The target is a HalOD1 output domain-containing protein from the salt-loving archaeon Natrinema, and the sequence used here may be just one domain of it. The site is largely acidic, combining a helical surface and a neighboring loop with a strand and tail at the C-terminus.

Target sequence: MKLDSVEFTTKVIECLADADDLEPTELNYNLQDYIDPDVLIKLGKMEKGTWKITFQVSDHQVTINQDEVIYIDGIKYSEGA

The binder is a nanobody, which starts as: EVQLVESGGGLVQAGDSLRLSCTASGRINSRRPRAWFRQAPGKEREFVSVINLRDGSIDYADSVRGRFSISADSAKNTVYLQMNSLKPEDTAVYYCAVARIVFATGLRREEKYAHWGQGTQVTVSS

Residues are numbered sequentially along each chain, not by an antibody scheme. At the outset, the binder's CDR1 loop faces target Glu14, Asp18, Asp21 and Glu23, while CDR2 reaches Glu14. CDR3 lies across the target's helix and the stretch from Tyr77 to Glu79. All structures and binding effects described here are computed, not measured.

Round 1: What do V102I and A104V in CDR3 do to the starting design?

Prediction: The pair is predicted to weaken binding. Binder Ile102 still rests against target Asp18 but loses the backbone hydrogen bond that valine makes there, while position 104 only grazes target Glu79 either way. Binder Arg32 also loses its salt bridge to target Asp21. The starting design remains the current lead.

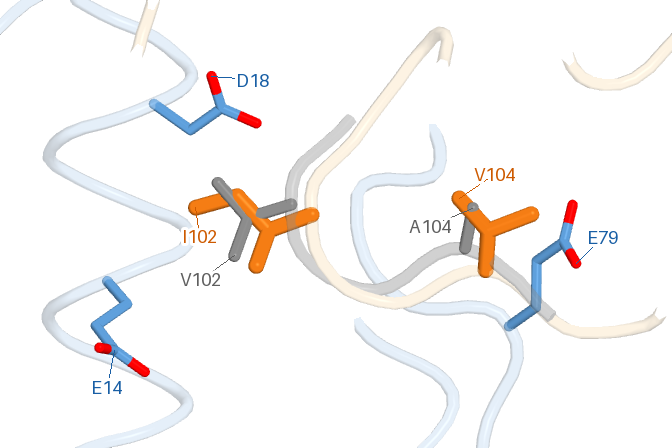
V102I and A104V near target Glu14, Asp18 and Glu79, with old side chains gray, new ones orange and target residues blue. The close-ups each come from a single predicted structure, whose polar contacts are dashed; the text counts only contacts that most of the models share.

Round 2: How about R54I in CDR2 with T105I in CDR3?

Prediction: Weaker binding is expected, so neither edit is kept. Binder position 54 loses its salt bridge to target Glu14, and position 105 trades a side-chain hydrogen bond to target Glu79 for packing. CDR1 gives up polar contacts too, and the added packing in CDR3 apparently fails to compensate.

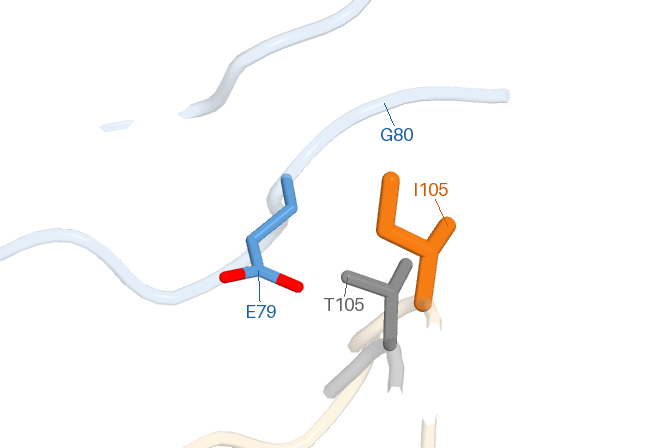
T105I beside target Glu79 and Gly80.

Round 3: What if R54I comes with I101A in CDR3?

Prediction: This is predicted to weaken binding greatly, and it is dropped. No reliable bound arrangement emerges. In the current lead, binder Ile101 lies against target Tyr77 and Glu79, which alanine may be too short to cover, although the charge of binder Arg54 disappears at the same time.

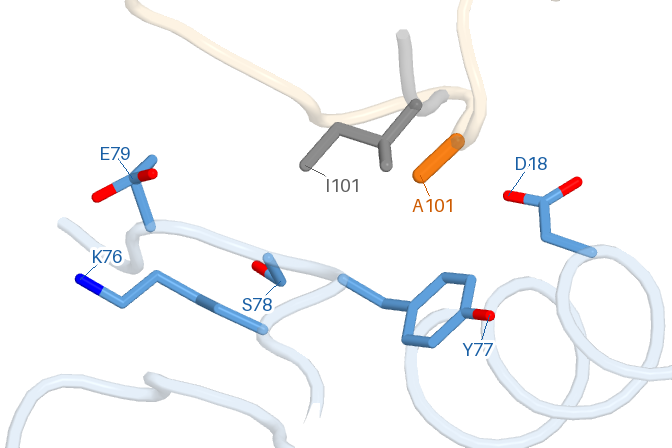
I101A with target Asp18 and Lys76 through Glu79.

Round 4: What does T105R do on its own?

Prediction: It is predicted to strengthen binding, and this variant becomes the current lead. Binder Arg105 gives up threonine's side-chain hydrogen bond to target Glu79, keeps the backbone one, and settles against target Glu79 and Gly80. Longer reach and a positive charge plausibly suit this acidic tail, though no new salt bridge appears.

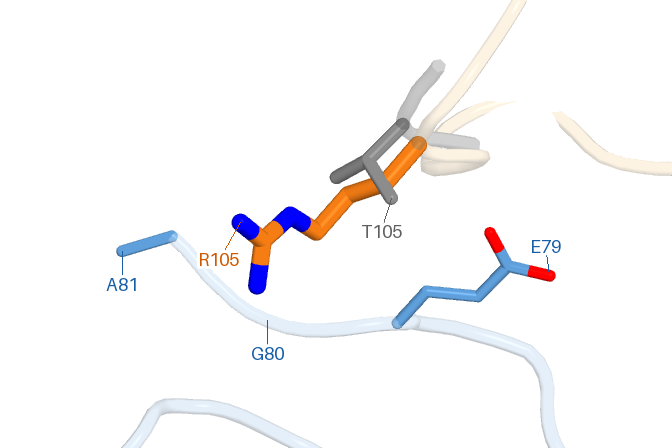
T105R beside target Glu79, Gly80 and Ala81.

Round 5: How does A104V fare alone?

Prediction: Modelled binding weakens, so alanine stays. Either side chain only brushes target Glu79, which explains little. The cost may be indirect, since binder Ile101 loses its packing against that glutamate.

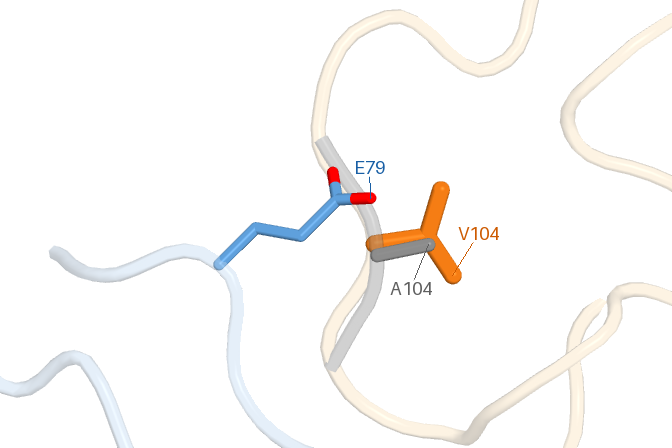
A104V next to target Glu79.

Round 6: What happens when I28T in CDR1 accompanies V102I and A104V?

Prediction: Together they are predicted to strengthen binding, and all three enter the current lead. Where binder Ile28 only skims target Glu23, Thr28 makes a backbone hydrogen bond to target Asp21. Binder Ile102 loses valine's backbone bond to target Asp18 but extends its packing to Glu14, Cys15 and Tyr77, perhaps filling the space between helix and strand. This variant differs from that of round 1 by both I28T and T105R, so no single edit can take the credit.

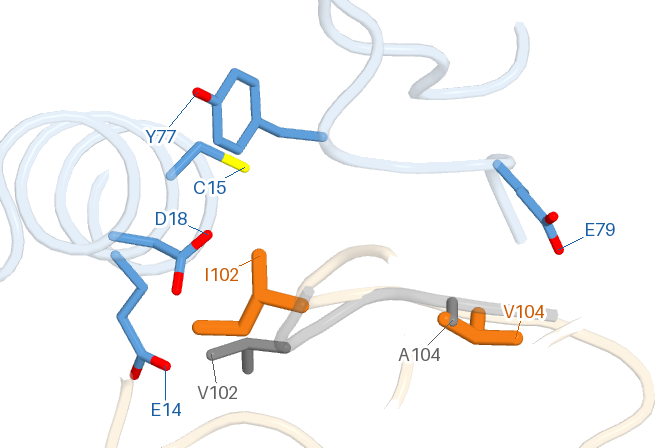
V102I and A104V with target Glu14, Cys15, Asp18, Tyr77 and Glu79.

Round 7: What is the effect of F103L in CDR3?

Prediction: Computed binding weakens sharply, and the edit is discarded. Binder Phe103 nestles among target Lys11, Glu14, Cys15 and Ser78, while its backbone pairs with those of Tyr77 and Glu79. The leucine variant cannot be placed with confidence, suggesting that a smaller hydrophobic group does not replace the flat ring.

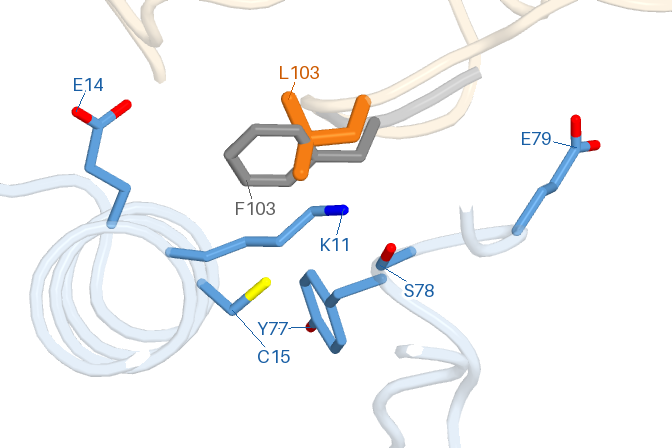
F103L laid onto the current lead's pose, among target Lys11, Glu14, Cys15 and Tyr77 through Glu79.

Round 8: And F103R at the same position?

Prediction: This too is predicted to weaken binding greatly, so phenylalanine stays. Arginine offers length and a charge opposite to that of the wider site, yet no dependable complex results. Both replacements point to a need for the ring's shape and bulk.

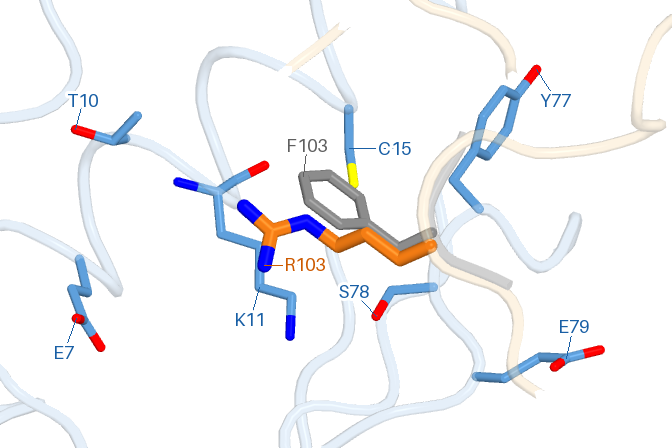
F103R overlaid on the current lead's pose, near target Glu7, Thr10, Lys11, Cys15 and Ser78.

Round 9: What comes of S30G and R31L in CDR1?

Prediction: Much weaker binding is expected, and the current lead stands. Binder Gly30 lacks serine's hydrogen bond to target Glu23. Binder Leu31 touches target Glu14 but cannot reproduce arginine's salt bridges to Glu14 and Glu23. Leaving these carboxylates without their partners is a likely cost.

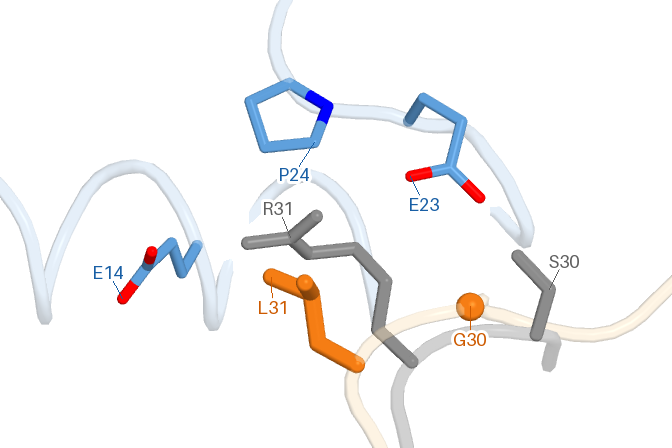
S30G and R31L facing target Glu14, Glu23 and Pro24.

Round 10: How do R27K and R31Y in CDR1 combine with R54K in CDR2?

Prediction: They are predicted to weaken binding severely, and none is retained. The variant has no trustworthy pose to inspect. The lysines preserve charge, whereas tyrosine cannot form the salt bridges of binder Arg31, making R31Y a reasonable but unproven suspect.

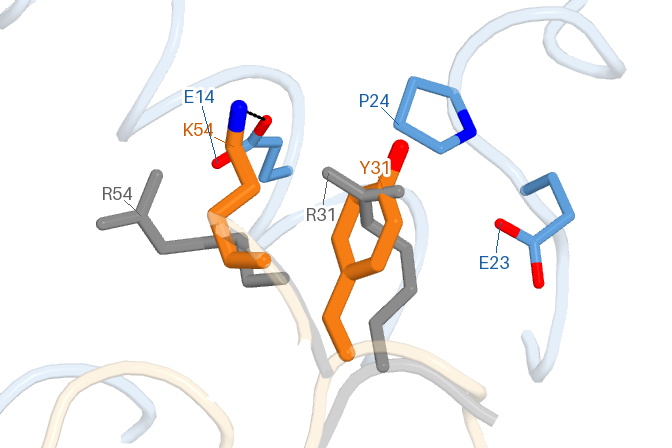
R31Y and R54K near target Glu14, Glu23 and Pro24.

Round 11: What about R27Y and R32L, both in CDR1?

Prediction: Modelled binding is far weaker, and the pair is set aside. In the current lead, binder Arg27 leans on target Asp21, and binder Arg32 forms a salt bridge with target Asp18. Removing both positive charges beside these aspartates may be why no convincing pose emerges.

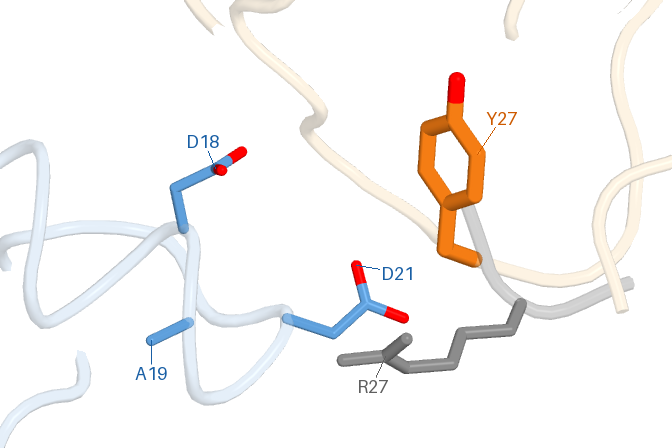
R27Y superimposed on the current lead's pose, beside target Asp18, Ala19 and Asp21.

Round 12: Where does S30H take the design?

Prediction: Binding is predicted to stay about the same, and serine is kept. Binder His30 preserves the hydrogen bond to target Glu23 and adds packing against it. The position seems to accept a larger polar side chain without benefiting from it.

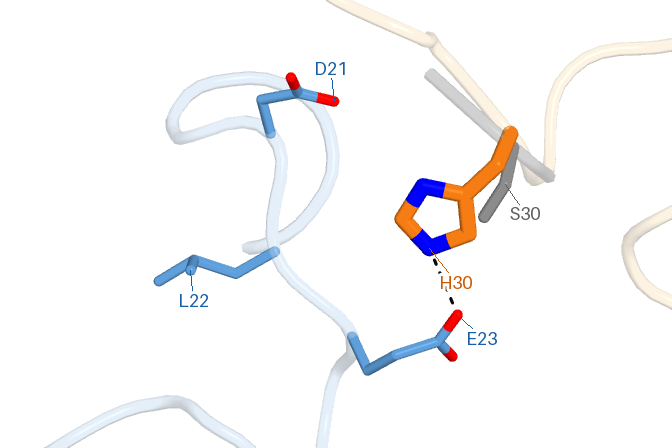
S30H alongside target Asp21, Leu22 and Glu23.

Round 13: What follows from R31L with R32M?

Prediction: These edits are expected to weaken binding greatly and are not carried forward. Neither uncharged side chain can supply the arginines' salt bridges to target Glu14, Asp18 and Glu23. The binder's placement becomes uncertain, consistent with charge pairing holding CDR1 in position.

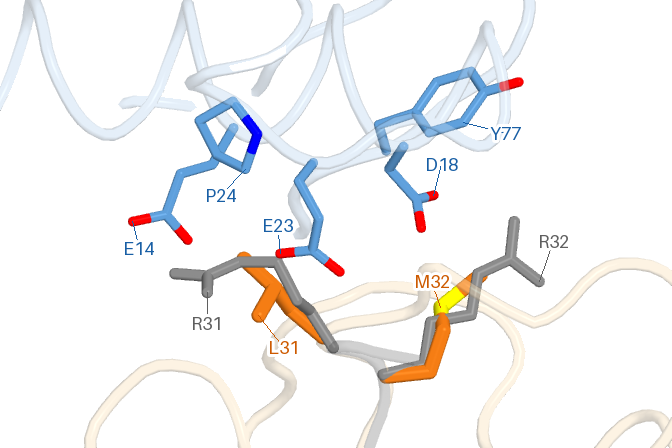
R31L and R32M laid onto the current lead's pose, near target Glu14, Asp18, Glu23, Pro24 and Tyr77.

Round 14: How does the design respond to T28I with I101T?

Prediction: Computed binding weakens by a wide margin, leaving the current lead in place. Restoring binder Ile28 removes the backbone bond to target Asp21. Binder Thr101 touches target Tyr77 and hydrogen-bonds to its backbone, but gives up isoleucine's broader coverage from Lys76 to Glu79. Binder Ile102 also loses its packing with target Cys15 and Tyr77. Either edit could be responsible.

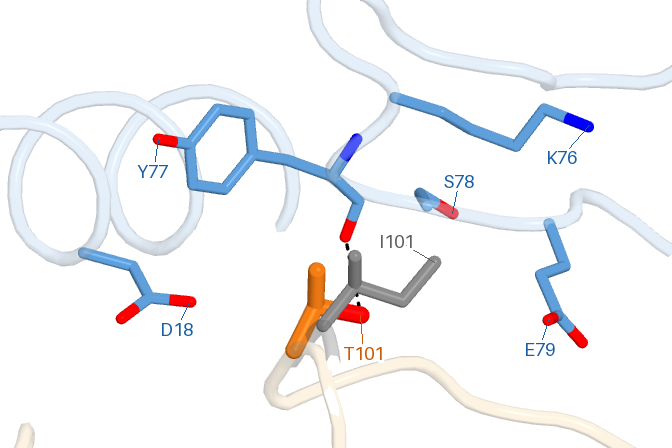
I101T with target Asp18 and Lys76 through Glu79.

Round 15: What results from pairing R31I with F103L?

Prediction: The pair is predicted to weaken binding greatly and is rejected. It removes both the charge of binder Arg31 and the ring of binder Phe103, and no reliable pose remains. Because F103L fares badly alone, this says little about R31I.

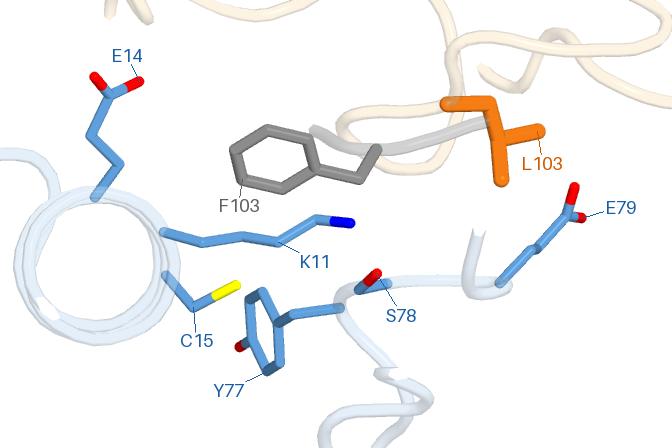
F103L overlaid on the current lead's pose, among target Lys11, Glu14, Cys15 and Tyr77 through Glu79.

Round 16: What do R105I and G106D do in CDR3?

Prediction: Stronger binding is expected, and both join the current lead. Binder Arg105, which by now contacts target Ala81, gives way to an isoleucine that lies against target Glu79 and keeps the backbone bond to it. Binder position 106 makes no lasting target contact as either glycine or aspartate, so the contacts do not clearly explain the gain.

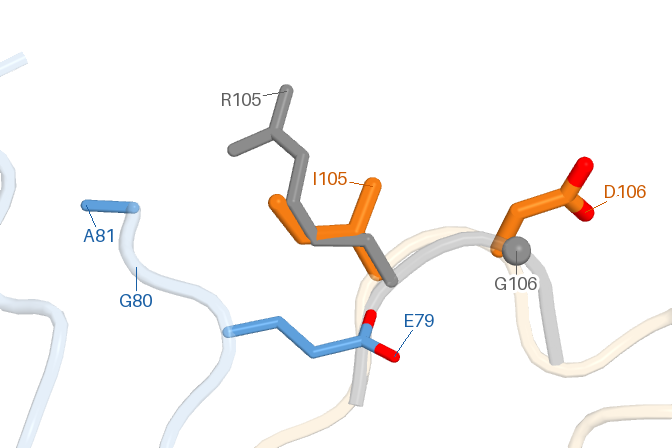
R105I and G106D near target Glu79, Gly80 and Ala81.

The best design overall carries I28T, V102I, A104V, T105I and G106D relative to the start. It is predicted to bind far more strongly, and its interface is modelled with confidence.

Final sequence: EVQLVESGGGLVQAGDSLRLSCTASGRTNSRRPRAWFRQAPGKEREFVSVINLRDGSIDYADSVRGRFSISADSAKNTVYLQMNSLKPEDTAVYYCAVARIIFVIDLRREEKYAHWGQGTQVTVSS

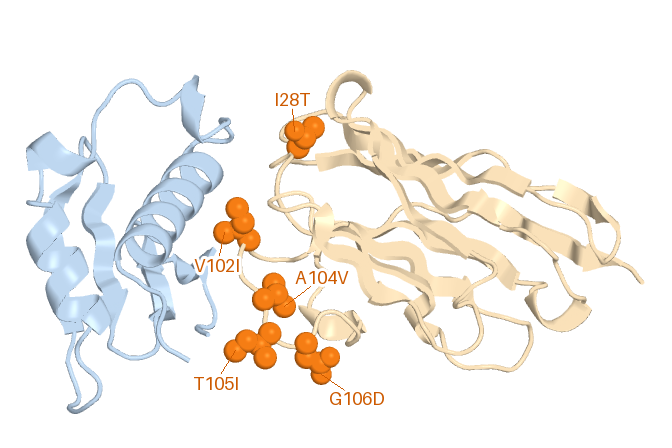
The final complex, with the target pale blue, the binder pale orange and side chains that differ from the start as orange spheres.

The predictions favor a binder that meets this target's acidic helix and loop with positive charge. Binder Arg31 and Arg32 pair with target Glu14, Glu23 and Asp18, supported by hydrogen bonds from binder Asn29 and from serine or histidine at position 30. Binder Arg27 and Arg54 also stay, though none of these arginines is tested alone.

In CDR3, the predictions favor large hydrophobic side chains between the target's helix and strand: isoleucines at binder positions 101 and 102 and, most clearly, phenylalanine at 103. Binder Lys112 pairs with target Glu79, and position 105 keeps its backbone bond to that residue with every side chain tried. Context matters, because V102I, A104V and isoleucine at 105 each appear in both winning and losing variants. The changes to avoid are replacing the ring at 103 and, judging from combined edits, stripping the CDR1 arginines or shrinking Ile101.